Researcher: The site on the mRNA interferase RelE/StbE from a Methanofollis species mixes exposed strand backbone, greasy side chains and charges of both signs. An antibody Fv must cover the greasy parts without stranding the polar ones.

The target: MIWRIVITPGAERDFTRFQLHEKQRIKNRLYQLAEEPHPRRHLKKLKGHQDSPLYSLRVGRFRILLALEDDTLVIIVIEIGDRRNIYKSY

The starting Fv: VH: EVQLVESGGGLVKPGGSLKLSCAASGFTFSDYHMSWVRQTPEKRLEWVATISAGGGNTYYPDSVKGRFTISRDNAKNSLYLQMSSLRSEDTAMYYCARFPTGVLNGDIKNYWGQGTSVTVSS VL: EIVLTQSPALMAASPGEKVTITCSVSLSITSDPLFWYQQKSETSPKPWIYGASKLESGVPVRFSGSGSGTSYSLTISSMEAEDAATYYCQQLFDYPLTFGGGTKLEIK

A model of the two together, with the target as the first chain:
């Protein structure tokens, strides 16, 4: 299945802090994920959000917080940050 | 404004080879997946190939897999289709297209070029 | 592979008639990757409807698109002579990307 990627305003602001090659690396990994037959196989499900499950995707030193909307095949990018800090808000 | 201009079509004998080109302008070429589509003399539309924005992934239907190679040069804003082992059923108008596959908050519209004609005949 | 079956393959309509062209999808898909094209003689296919229901710039408002899951349609509320063309549906939901076989719409 081919998923569509939507970047939230918060994640858009996160992108502005990264260098061009870092942005491109993250974008390329998101494109690959969107075209995987089973995208959840590449994601870590985060505990404590059973009714609205959240996932993380690792890209080098970055961790990307995602939600998946199966009914519309949309991957929602919620937050992008350094792996050490991204989960403090969730 | 998005523009896609194909070239390189022509007449070729069965078993021959041909390389198509597409010049892109009016958008950041390296941010978008690019595709080739063809229309047969019977007016059937067929997808031929897709290449990811960075060039790392390629996709083909079984009908052309192993015979056709899609490639891109992001520095030249150019898309290519290398066709080999051509058959009479490959006769078609070939179009360069930008489909919104793998879109990243982008335009969900699609864009087509005007096409370049390929005829495979003895 | 997702098969798109268009119905009818050929039809004619008088000026002012309502026209409905259908695109049946072999498995349920989302609407965003569903597209319609208009093609007239000796020209390339022209993007017409995107996201199943959104009109491209310059498309007359007598056109509409609708549907979900396995059934999509293109409707012309009042046929005009200039609407005579072949219409194709397309899906970008999964590889291989596929098109419908086309519906040739004639005036009268």
């Amino acid at each position: 299945m081919i998923w569509r990627i939507v970047i939230t305003p918060g994640a858009e602001r996160d992108f502005t802090r990264f260098q061009l090659h870092e942005k491109q690396r993250i974008k390329n990994r998101l494109y690959q994920l969107a075209e995987e037959p089973h995208p959840r196989r590449h994601l870590k499900k985060l505990k404590g959000h059973q009714d609205s499950p959240l996932y993380s995707l690792r890209v080098g030193r970055f961790r990307i917080l995602l939600a998946l909307e199966d009914d519309t095949l949309v991957i929602i990018v919620i937050e992008i940050g350094d792996r050490r800090n991204i989960y403090k808000s969730y | 404004e998005v523009q896609l201009v194909e070239s390189g079509g022509g007449l070729v004998k069965p078993g021959g080879s041909l390389k198509l080109s597409c010049a892109a302008s009016g958008f950041t070429f390296s941010d978008y997946h690019m595709s080739w589509v063809r229309q047969t003399p019977e007016k059937r539309l067929e997808w031929v190939a897709t290449i990811s924005a960075g060039g790392g992934n390629t996709y083909y239907p079984d009908s052309v897999k192993g015979r056709f190679t899609i490639s891109r040069d992001n520095a030249k804003n150019s898309l290519y289709l290398q066709m080999s082992s051509l058959r009479s059923e490959d006769t078609a108008m070939y179009y360069c297209a930008r489909f919104p596959t793998g879109v990243l908050n982008g335009d969900i519209k699609n864009y087509w070029g005007q096409g370049t004609s390929v005829t495979v005949s003895s | 592979e997702i098969v798109l079956t268009q119905s009818p393959a050929l039809m004619a309509a008088s000026p002012g008639e309502k026209v409905t062209i259908t695109c049946s999808v072999s498995l349920s898909i989302t609407s965003d990757p569903l597209f319609w094209y208009q093609q007239k003689s000796e020209t390339s296919p022209k993007p017409w409807i995107y996201g199943a229901s959104k009109l491209e710039s310059g498309v007359p408002v007598r056109f509409s698109g609708s549907g979900s899951g396995t059934s999509y349609s293109l409707t012309i509320s009042s046929m005009e002579a200039e609407d005579a063309a072949t219409y194709y549906c397309q899906q970008l939901f999964d590889y291989p990307l596929t098109f419908g076989g086309g519906t040739k719409l004639e005036i009268k």

Modeller: Every structure and binding effect here is inferred by computation, not observed. HC and LC mark the antibody's heavy and light chains, each numbered sequentially; unprefixed residues are the target's.

Researcher: HC T101, in CDR-H3, rests against I2. What is the expected effect of HC T101->I?

Modeller: It is expected to enhance binding, and becomes the current lead. Isoleucine keeps that contact, and its hydrocarbon probably suits I2 better than a hydroxyl does.

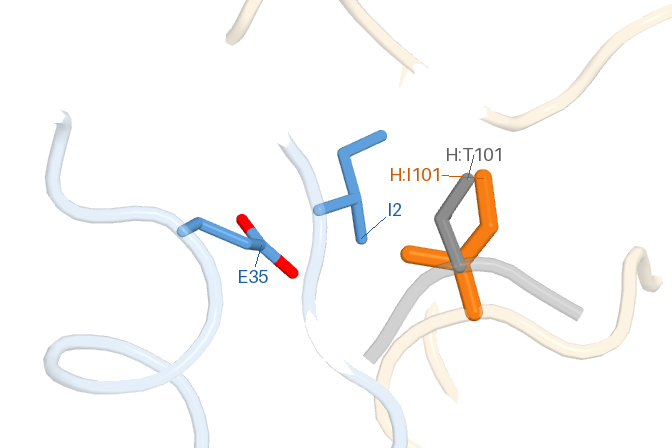
HC T101->I near I2 and E35, with the old side chain gray, the new orange and target residues blue. Throughout, dashed lines are the polar contacts of just the one model drawn; the text counts only contacts that most of the models share.

Researcher: LC D32 forms a salt bridge with R4, and LC L92 grazes I2. Do LC D32->T and LC L92->R improve complementarity?

Modeller: No, predicted binding worsens. The pose is uncertain, but removing an acid and adding a base near R4 is plausibly unfavorable.

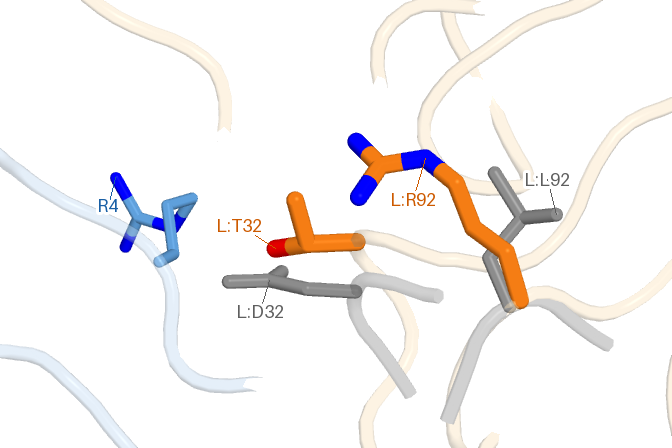
LC D32->T and LC L92->R with R4.

Researcher: LC T30, in CDR-L1, touches T72. With LC T30->R, would binding get stronger?

Modeller: No, predicted binding stays about the same, so the lead stands. Arginine contacts R4 and T72 and hydrogen-bonds to the backbone of T72 and L73. Repulsion from R4 may offset those gains.

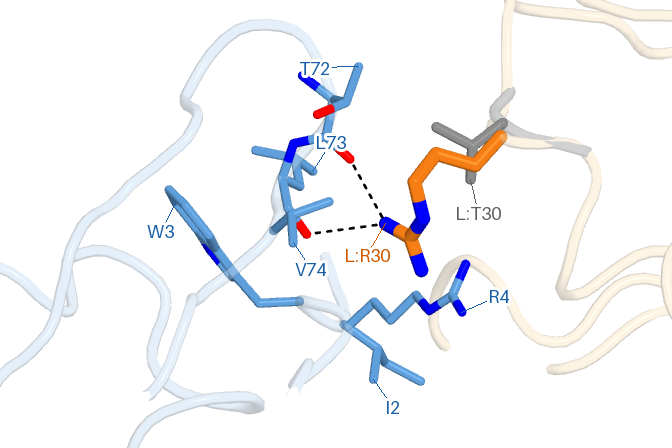
LC T30->R near R4, T72 and L73, with the old binder overlaid on the new pose.

Researcher: HC D31 pairs with K27 and bonds to Y31 through its backbone, while LC D32 pairs with R4. How does HC D31->N with LC D32->N rank?

Modeller: Far below the current lead in predicted binding. No reliable pose emerges. Amides keep the shape but lose the charge, suggesting that at least one salt bridge matters here.

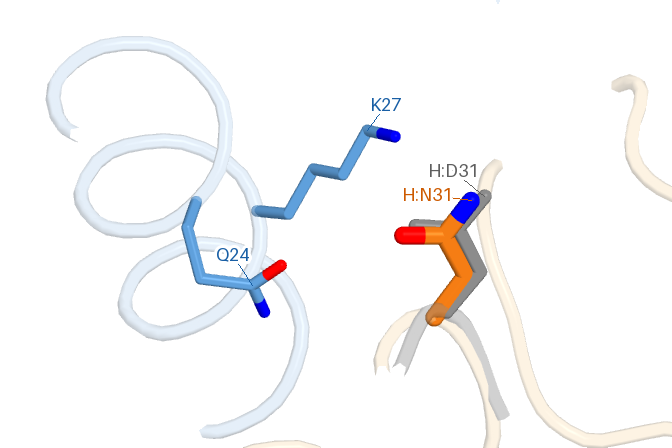
HC D31->N near Q24 and K27, overlaid on the earlier pose.

Researcher: In CDR-H3, HC G102 skims Y31, and HC V103 skims I5 and Y31. What would you expect from HC G102->E with HC V103->I?

Modeller: Expect weaker binding, likely. The placement is unresolved; glutamate may crowd the loop or repel E35, but the replacements aren't separated.

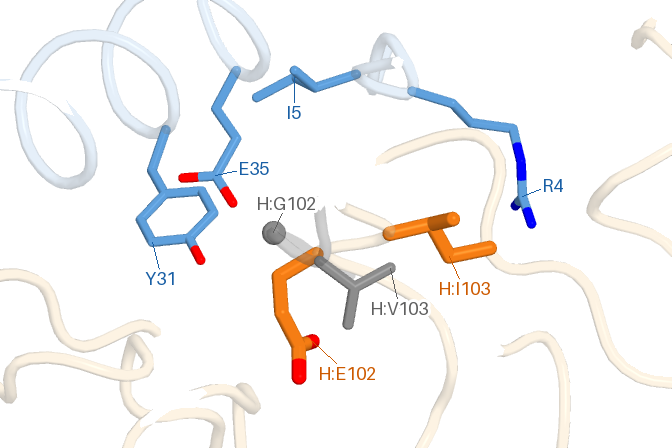
HC G102->E and HC V103->I with R4, I5, Y31 and E35.

Researcher: HC G54, in CDR-H2, just reaches N28, and HC V103 still skims I5 and Y31. What should HC G54->T with HC V103->F do?

Modeller: They are expected to enhance binding, and both carry forward. Threonine hydrogen-bonds to N28, while phenylalanine lies against I5, I7 and Y31. The pose shifts, giving HC G102 a backbone bond with I5, though some contacts disappear. Either replacement could help by filling underused space.

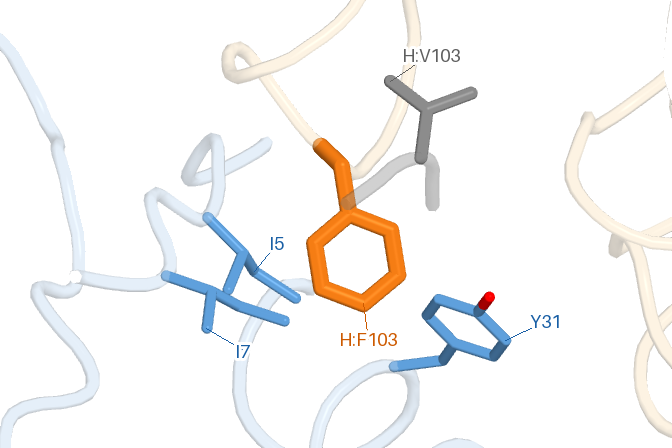
HC V103->F with I5, I7 and Y31.

Researcher: HC D31 now only brushes K27, and HC F103 covers I5, I7 and Y31. Do HC D31->T and HC F103->L improve the fit?

Modeller: No, modelled binding worsens. Threonine finds no steady partner, and leucine keeps the same neighbors. LC D32 regains its bridge to R4, but HC P100 loses a backbone bond there. Lost attraction to K27 or poorer packing could be responsible.

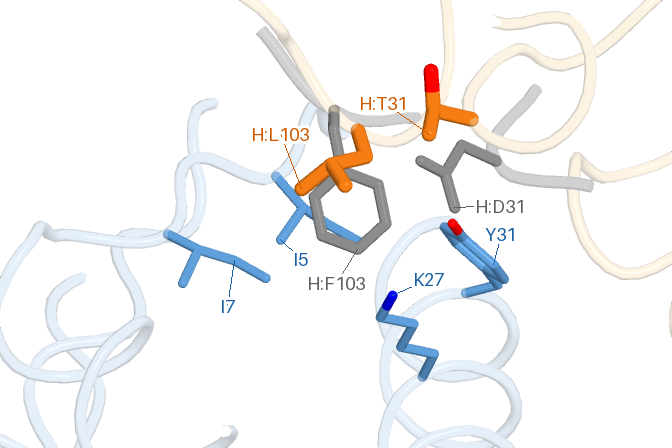
HC F103->L and HC D31->T with I5, I7, K27 and Y31.

Researcher: LC P33 makes glancing contact with R4. Would LC P33->E strengthen binding?

Modeller: No, it is predicted to weaken greatly, with no dependable pose. An acid near arginine looks attractive, but proline may be holding CDR-L1 in shape.

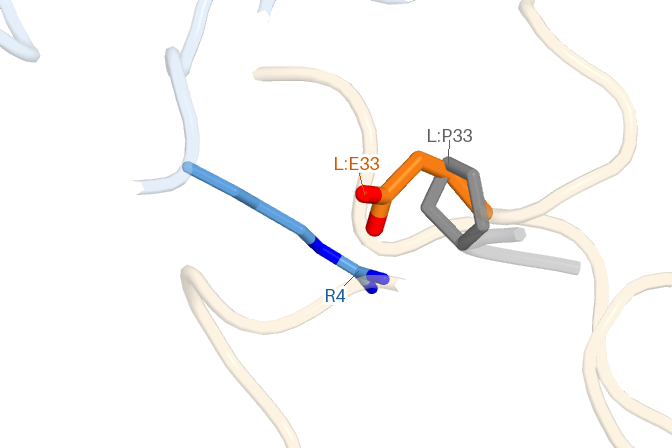
LC P33->E near R4, overlaid on the earlier pose.

Researcher: HC S52 sits against Y31. LC D94, in CDR-L3, touches M1 and hydrogen-bonds to its backbone. Where does HC S52->D with LC D94->E rank?

Modeller: Far below the current lead in predicted binding. The pose is unclear. Charge beside Y31 could be costly, or the longer glutamate could miss the M1 backbone.

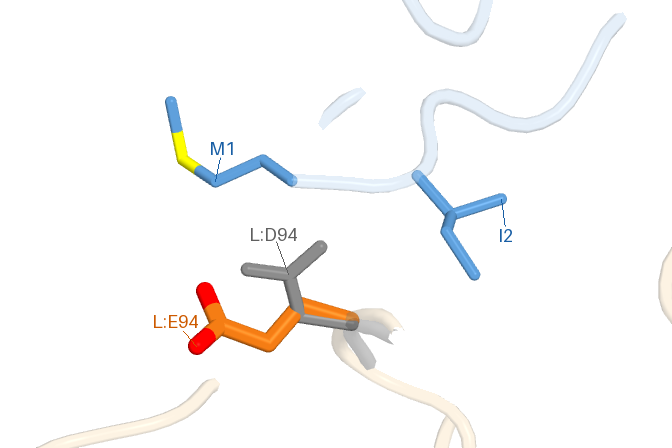
LC D94->E near M1 and I2, overlaid on the earlier pose.

Researcher: What would you expect from HC S52->L alone, at that same contact with Y31?

Modeller: Probably weaker binding. Leucine only grazes Y31 and E35. Together with the aspartate variant, this suggests the position suits a small, neutral residue.

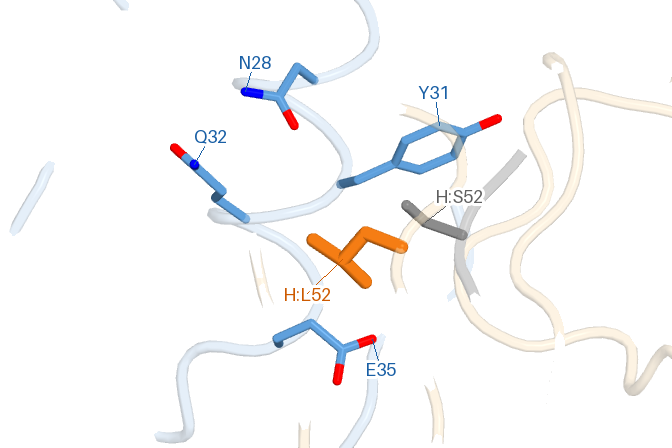
HC S52->L with N28, Y31, Q32 and E35.

Researcher: HC Y59 touches and hydrogen-bonds to E35. LC F93 contacts M1 and L73 and pairs backbones with I2. What is expected of HC Y59->R with LC F93->Y?

Modeller: Enhanced predicted binding, so both join the current lead. Arginine makes a salt bridge with E35, LC Y95 regains a hydrogen bond to it, and the new tyrosine keeps phenylalanine's contacts. Charge pairing is a plausible reason, though it isn't isolated.

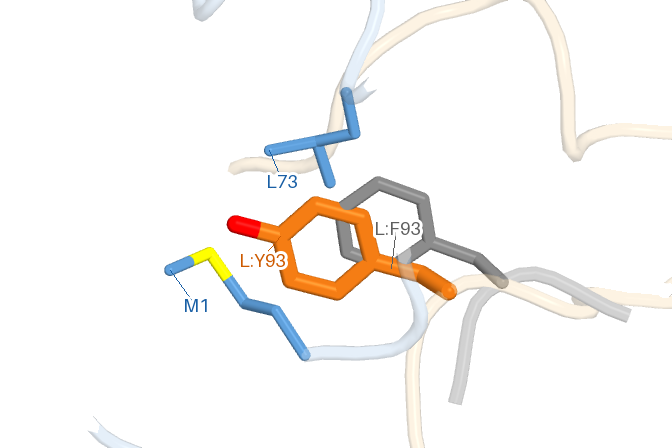
LC F93->Y with M1 and L73.

Researcher: HC A53 touches Y31, HC N57 has no stable partner, and HC F103 now meets I5, K27 and Y31. Do HC A53->S, HC N57->L and HC F103->I improve complementarity?

Modeller: Yes, predicted binding improves, and all three are kept. Serine adds a hydrogen bond to Y31, leucine covers Y31 and Q32, and isoleucine reaches I7 as well. Enclosing Y31 more fully may outweigh HC N105 losing hold of V6 and I7.

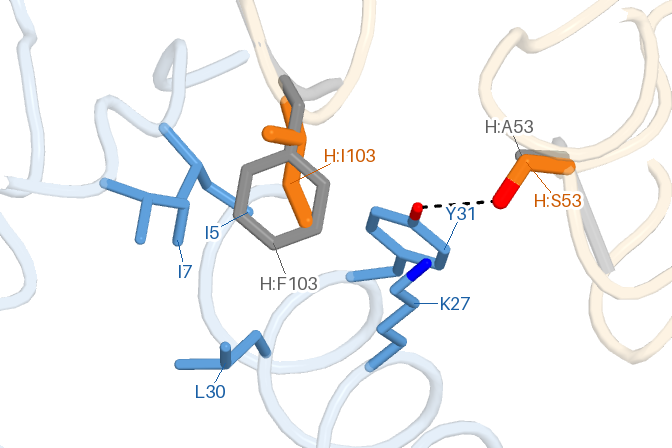
HC F103->I and HC A53->S with I5, I7, K27 and Y31.

Researcher: HC L57 covers Y31 and Q32, and HC G102 pairs backbones with I5. With HC L57->I and HC G102->F, would binding strengthen?

Modeller: No, it would weaken sharply in the model. Isoleucine loses Q32. Phenylalanine reaches I2, I5, Y31 and A34, but the backbone bond passes to HC I103, and LC Y95 loses its bond to E35. The ring may displace its neighbors.

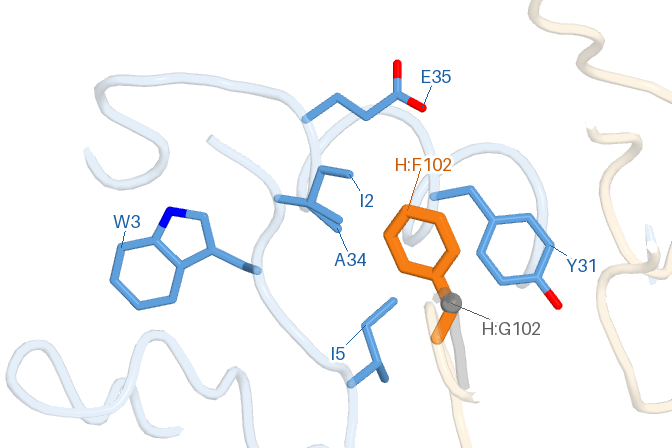
HC G102->F with I2, I5, Y31, A34 and E35.

Researcher: HC T54 leans on Q24 and K27 and hydrogen-bonds to N28. How should HC T54->S rank?

Modeller: Below the current lead in predicted binding. The hydrogen bond survives, but contact with Q24 and K27 goes, as does HC S53's packing against Y31. Threonine's methyl apparently matters.

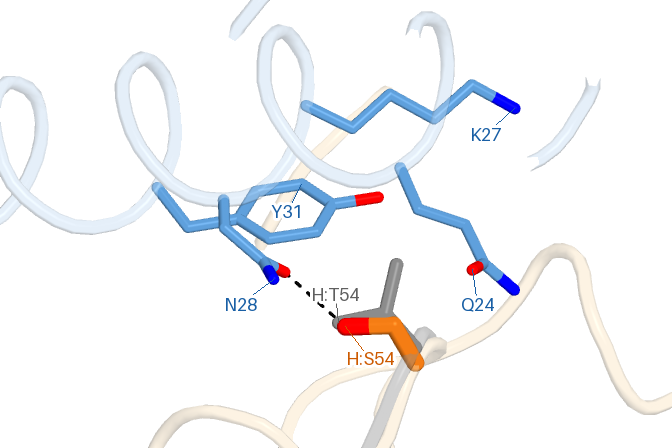
HC T54->S with Q24, K27, N28 and Y31.

Researcher: HC S53 touches and bonds to Y31; HC I103 contacts I5, I7, K27 and Y31; LC Y95 touches I2 and bonds to E35. What would you expect from HC S53->I, HC I103->A and LC Y95->F?

Modeller: Expect much weaker binding. The pose moves, with isoleucine against K27, N28 and Y31, alanine making only a backbone bond with I5, and phenylalanine keeping only I2. Losing both hydroxyls and the bulk at HC 103 could each contribute.

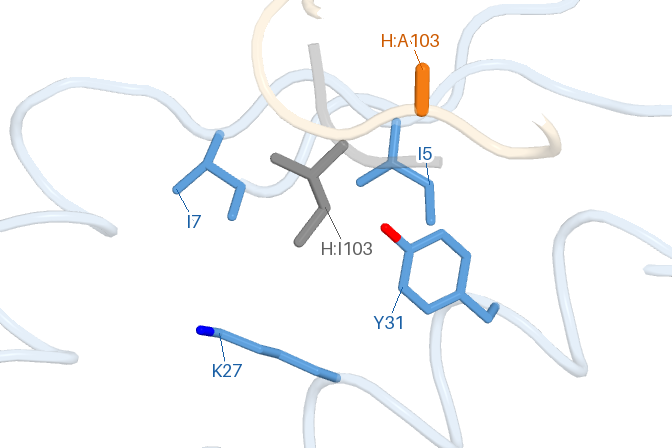
HC I103->A with I5, I7, K27 and Y31.

Researcher: With HC S53 still bonded to Y31 and LC Y95 to E35, what is the expected effect of HC S53->D plus LC Y95->E?

Modeller: They are expected to diminish binding greatly. Aspartate keeps Y31 and gains a salt bridge with K27, but glutamate lands near E35, and HC G102 loses its bond with I5. Repulsion between the acids may dominate.

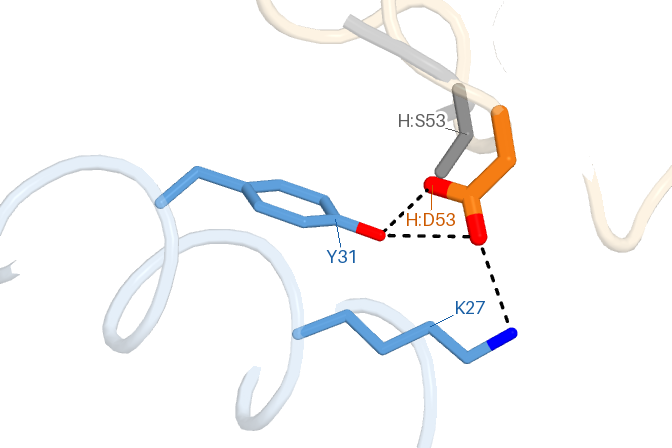
HC S53->D with K27 and Y31.

Researcher: HC G102 bonds to I5, LC P33 brushes R4, and LC D94 holds the M1 backbone. Do HC G102->Y, LC P33->Q and LC D94->I improve the fit?

Modeller: No, predicted binding worsens considerably. Tyrosine contacts I2, Y31 and A34 and bonds to E35, glutamine still just brushes R4, and isoleucine touches M1 without the hydrogen bond. The pose shifts, and HC L104 takes over I5 and I7 from HC I103. Bulk at HC 102 may again disturb the loop, though blame can't be assigned.

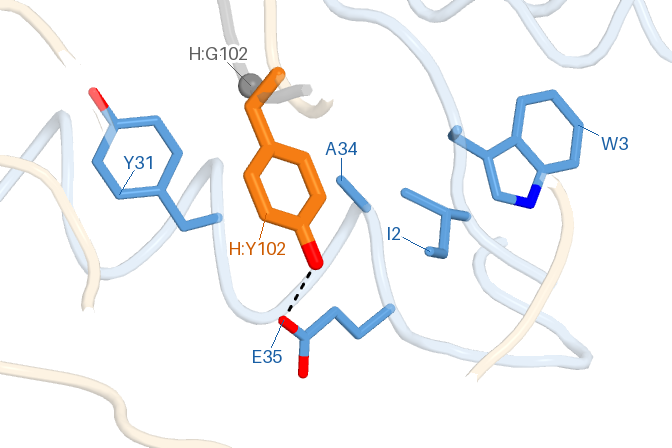
HC G102->Y with I2, Y31, A34 and E35.

Researcher: HC R59 bridges to E35, and LC Y93 contacts M1, L73 and the I2 backbone. Would reverting with HC R59->Y and LC Y93->F strengthen binding?

Modeller: No, it is predicted to weaken markedly. Phenylalanine keeps those contacts, while a neutral hydrogen bond replaces the salt bridge. The pose shifts and LC Y95 loses E35. This supports the pair from the earlier step without separating its members.

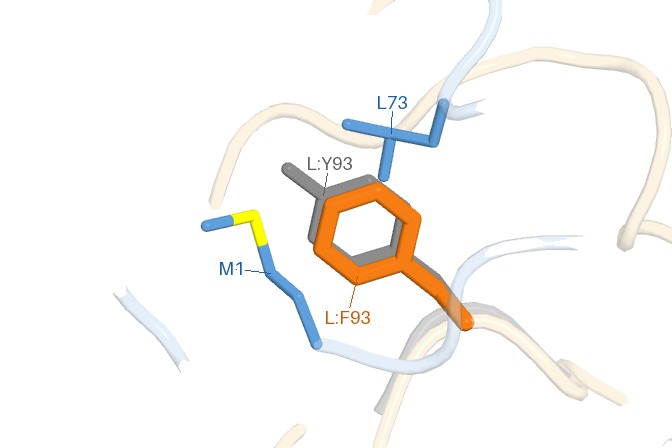
LC Y93->F with M1 and L73.

Researcher: Which design is best overall?

Modeller: The current lead, carrying HC A53->S, G54->T, N57->L, Y59->R, T101->I and V103->I, plus LC F93->Y. Its modelled interface is confident, and its predicted binding is far better than the start's.

Its sequence: VH: EVQLVESGGGLVKPGGSLKLSCAASGFTFSDYHMSWVRQTPEKRLEWVATISSTGGLTRYPDSVKGRFTISRDNAKNSLYLQMSSLRSEDTAMYYCARFPIGILNGDIKNYWGQGTSVTVSS VL: EIVLTQSPALMAASPGEKVTITCSVSLSITSDPLFWYQQKSETSPKPWIYGASKLESGVPVRFSGSGSGTSYSLTISSMEAEDAATYYCQQLYDYPLTFGGGTKLEIK

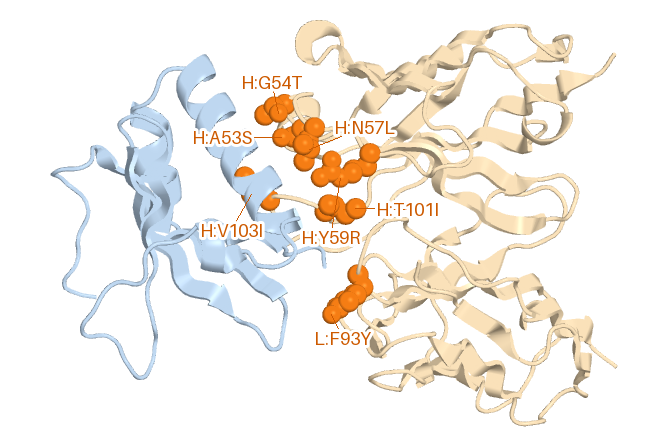
The final complex, with the target pale blue, the binder pale orange and changed side chains as orange spheres.

Researcher: What does this target want from a binder?

Modeller: The predictions favor surrounding Y31 with small hydroxyl residues at HC 52 and 53, leucine at HC 57, and a hydrophobe at HC 103 that also covers I5 and I7. They favor isoleucine at HC 101, threonine at HC 54 for Q24, K27 and N28, and glycine at HC 102 pairing with the I5 backbone.

E35 is best met by HC R59 and LC Y95, K27 by HC D31, and the target's N-terminus by LC Y93 and D94. Many of these preferences rest on combined replacements. The predictions argue against acids near E35, bulk at HC 52 or 102, and losing LC D32 or P33. Extra contacts alone don't ensure stronger predicted binding.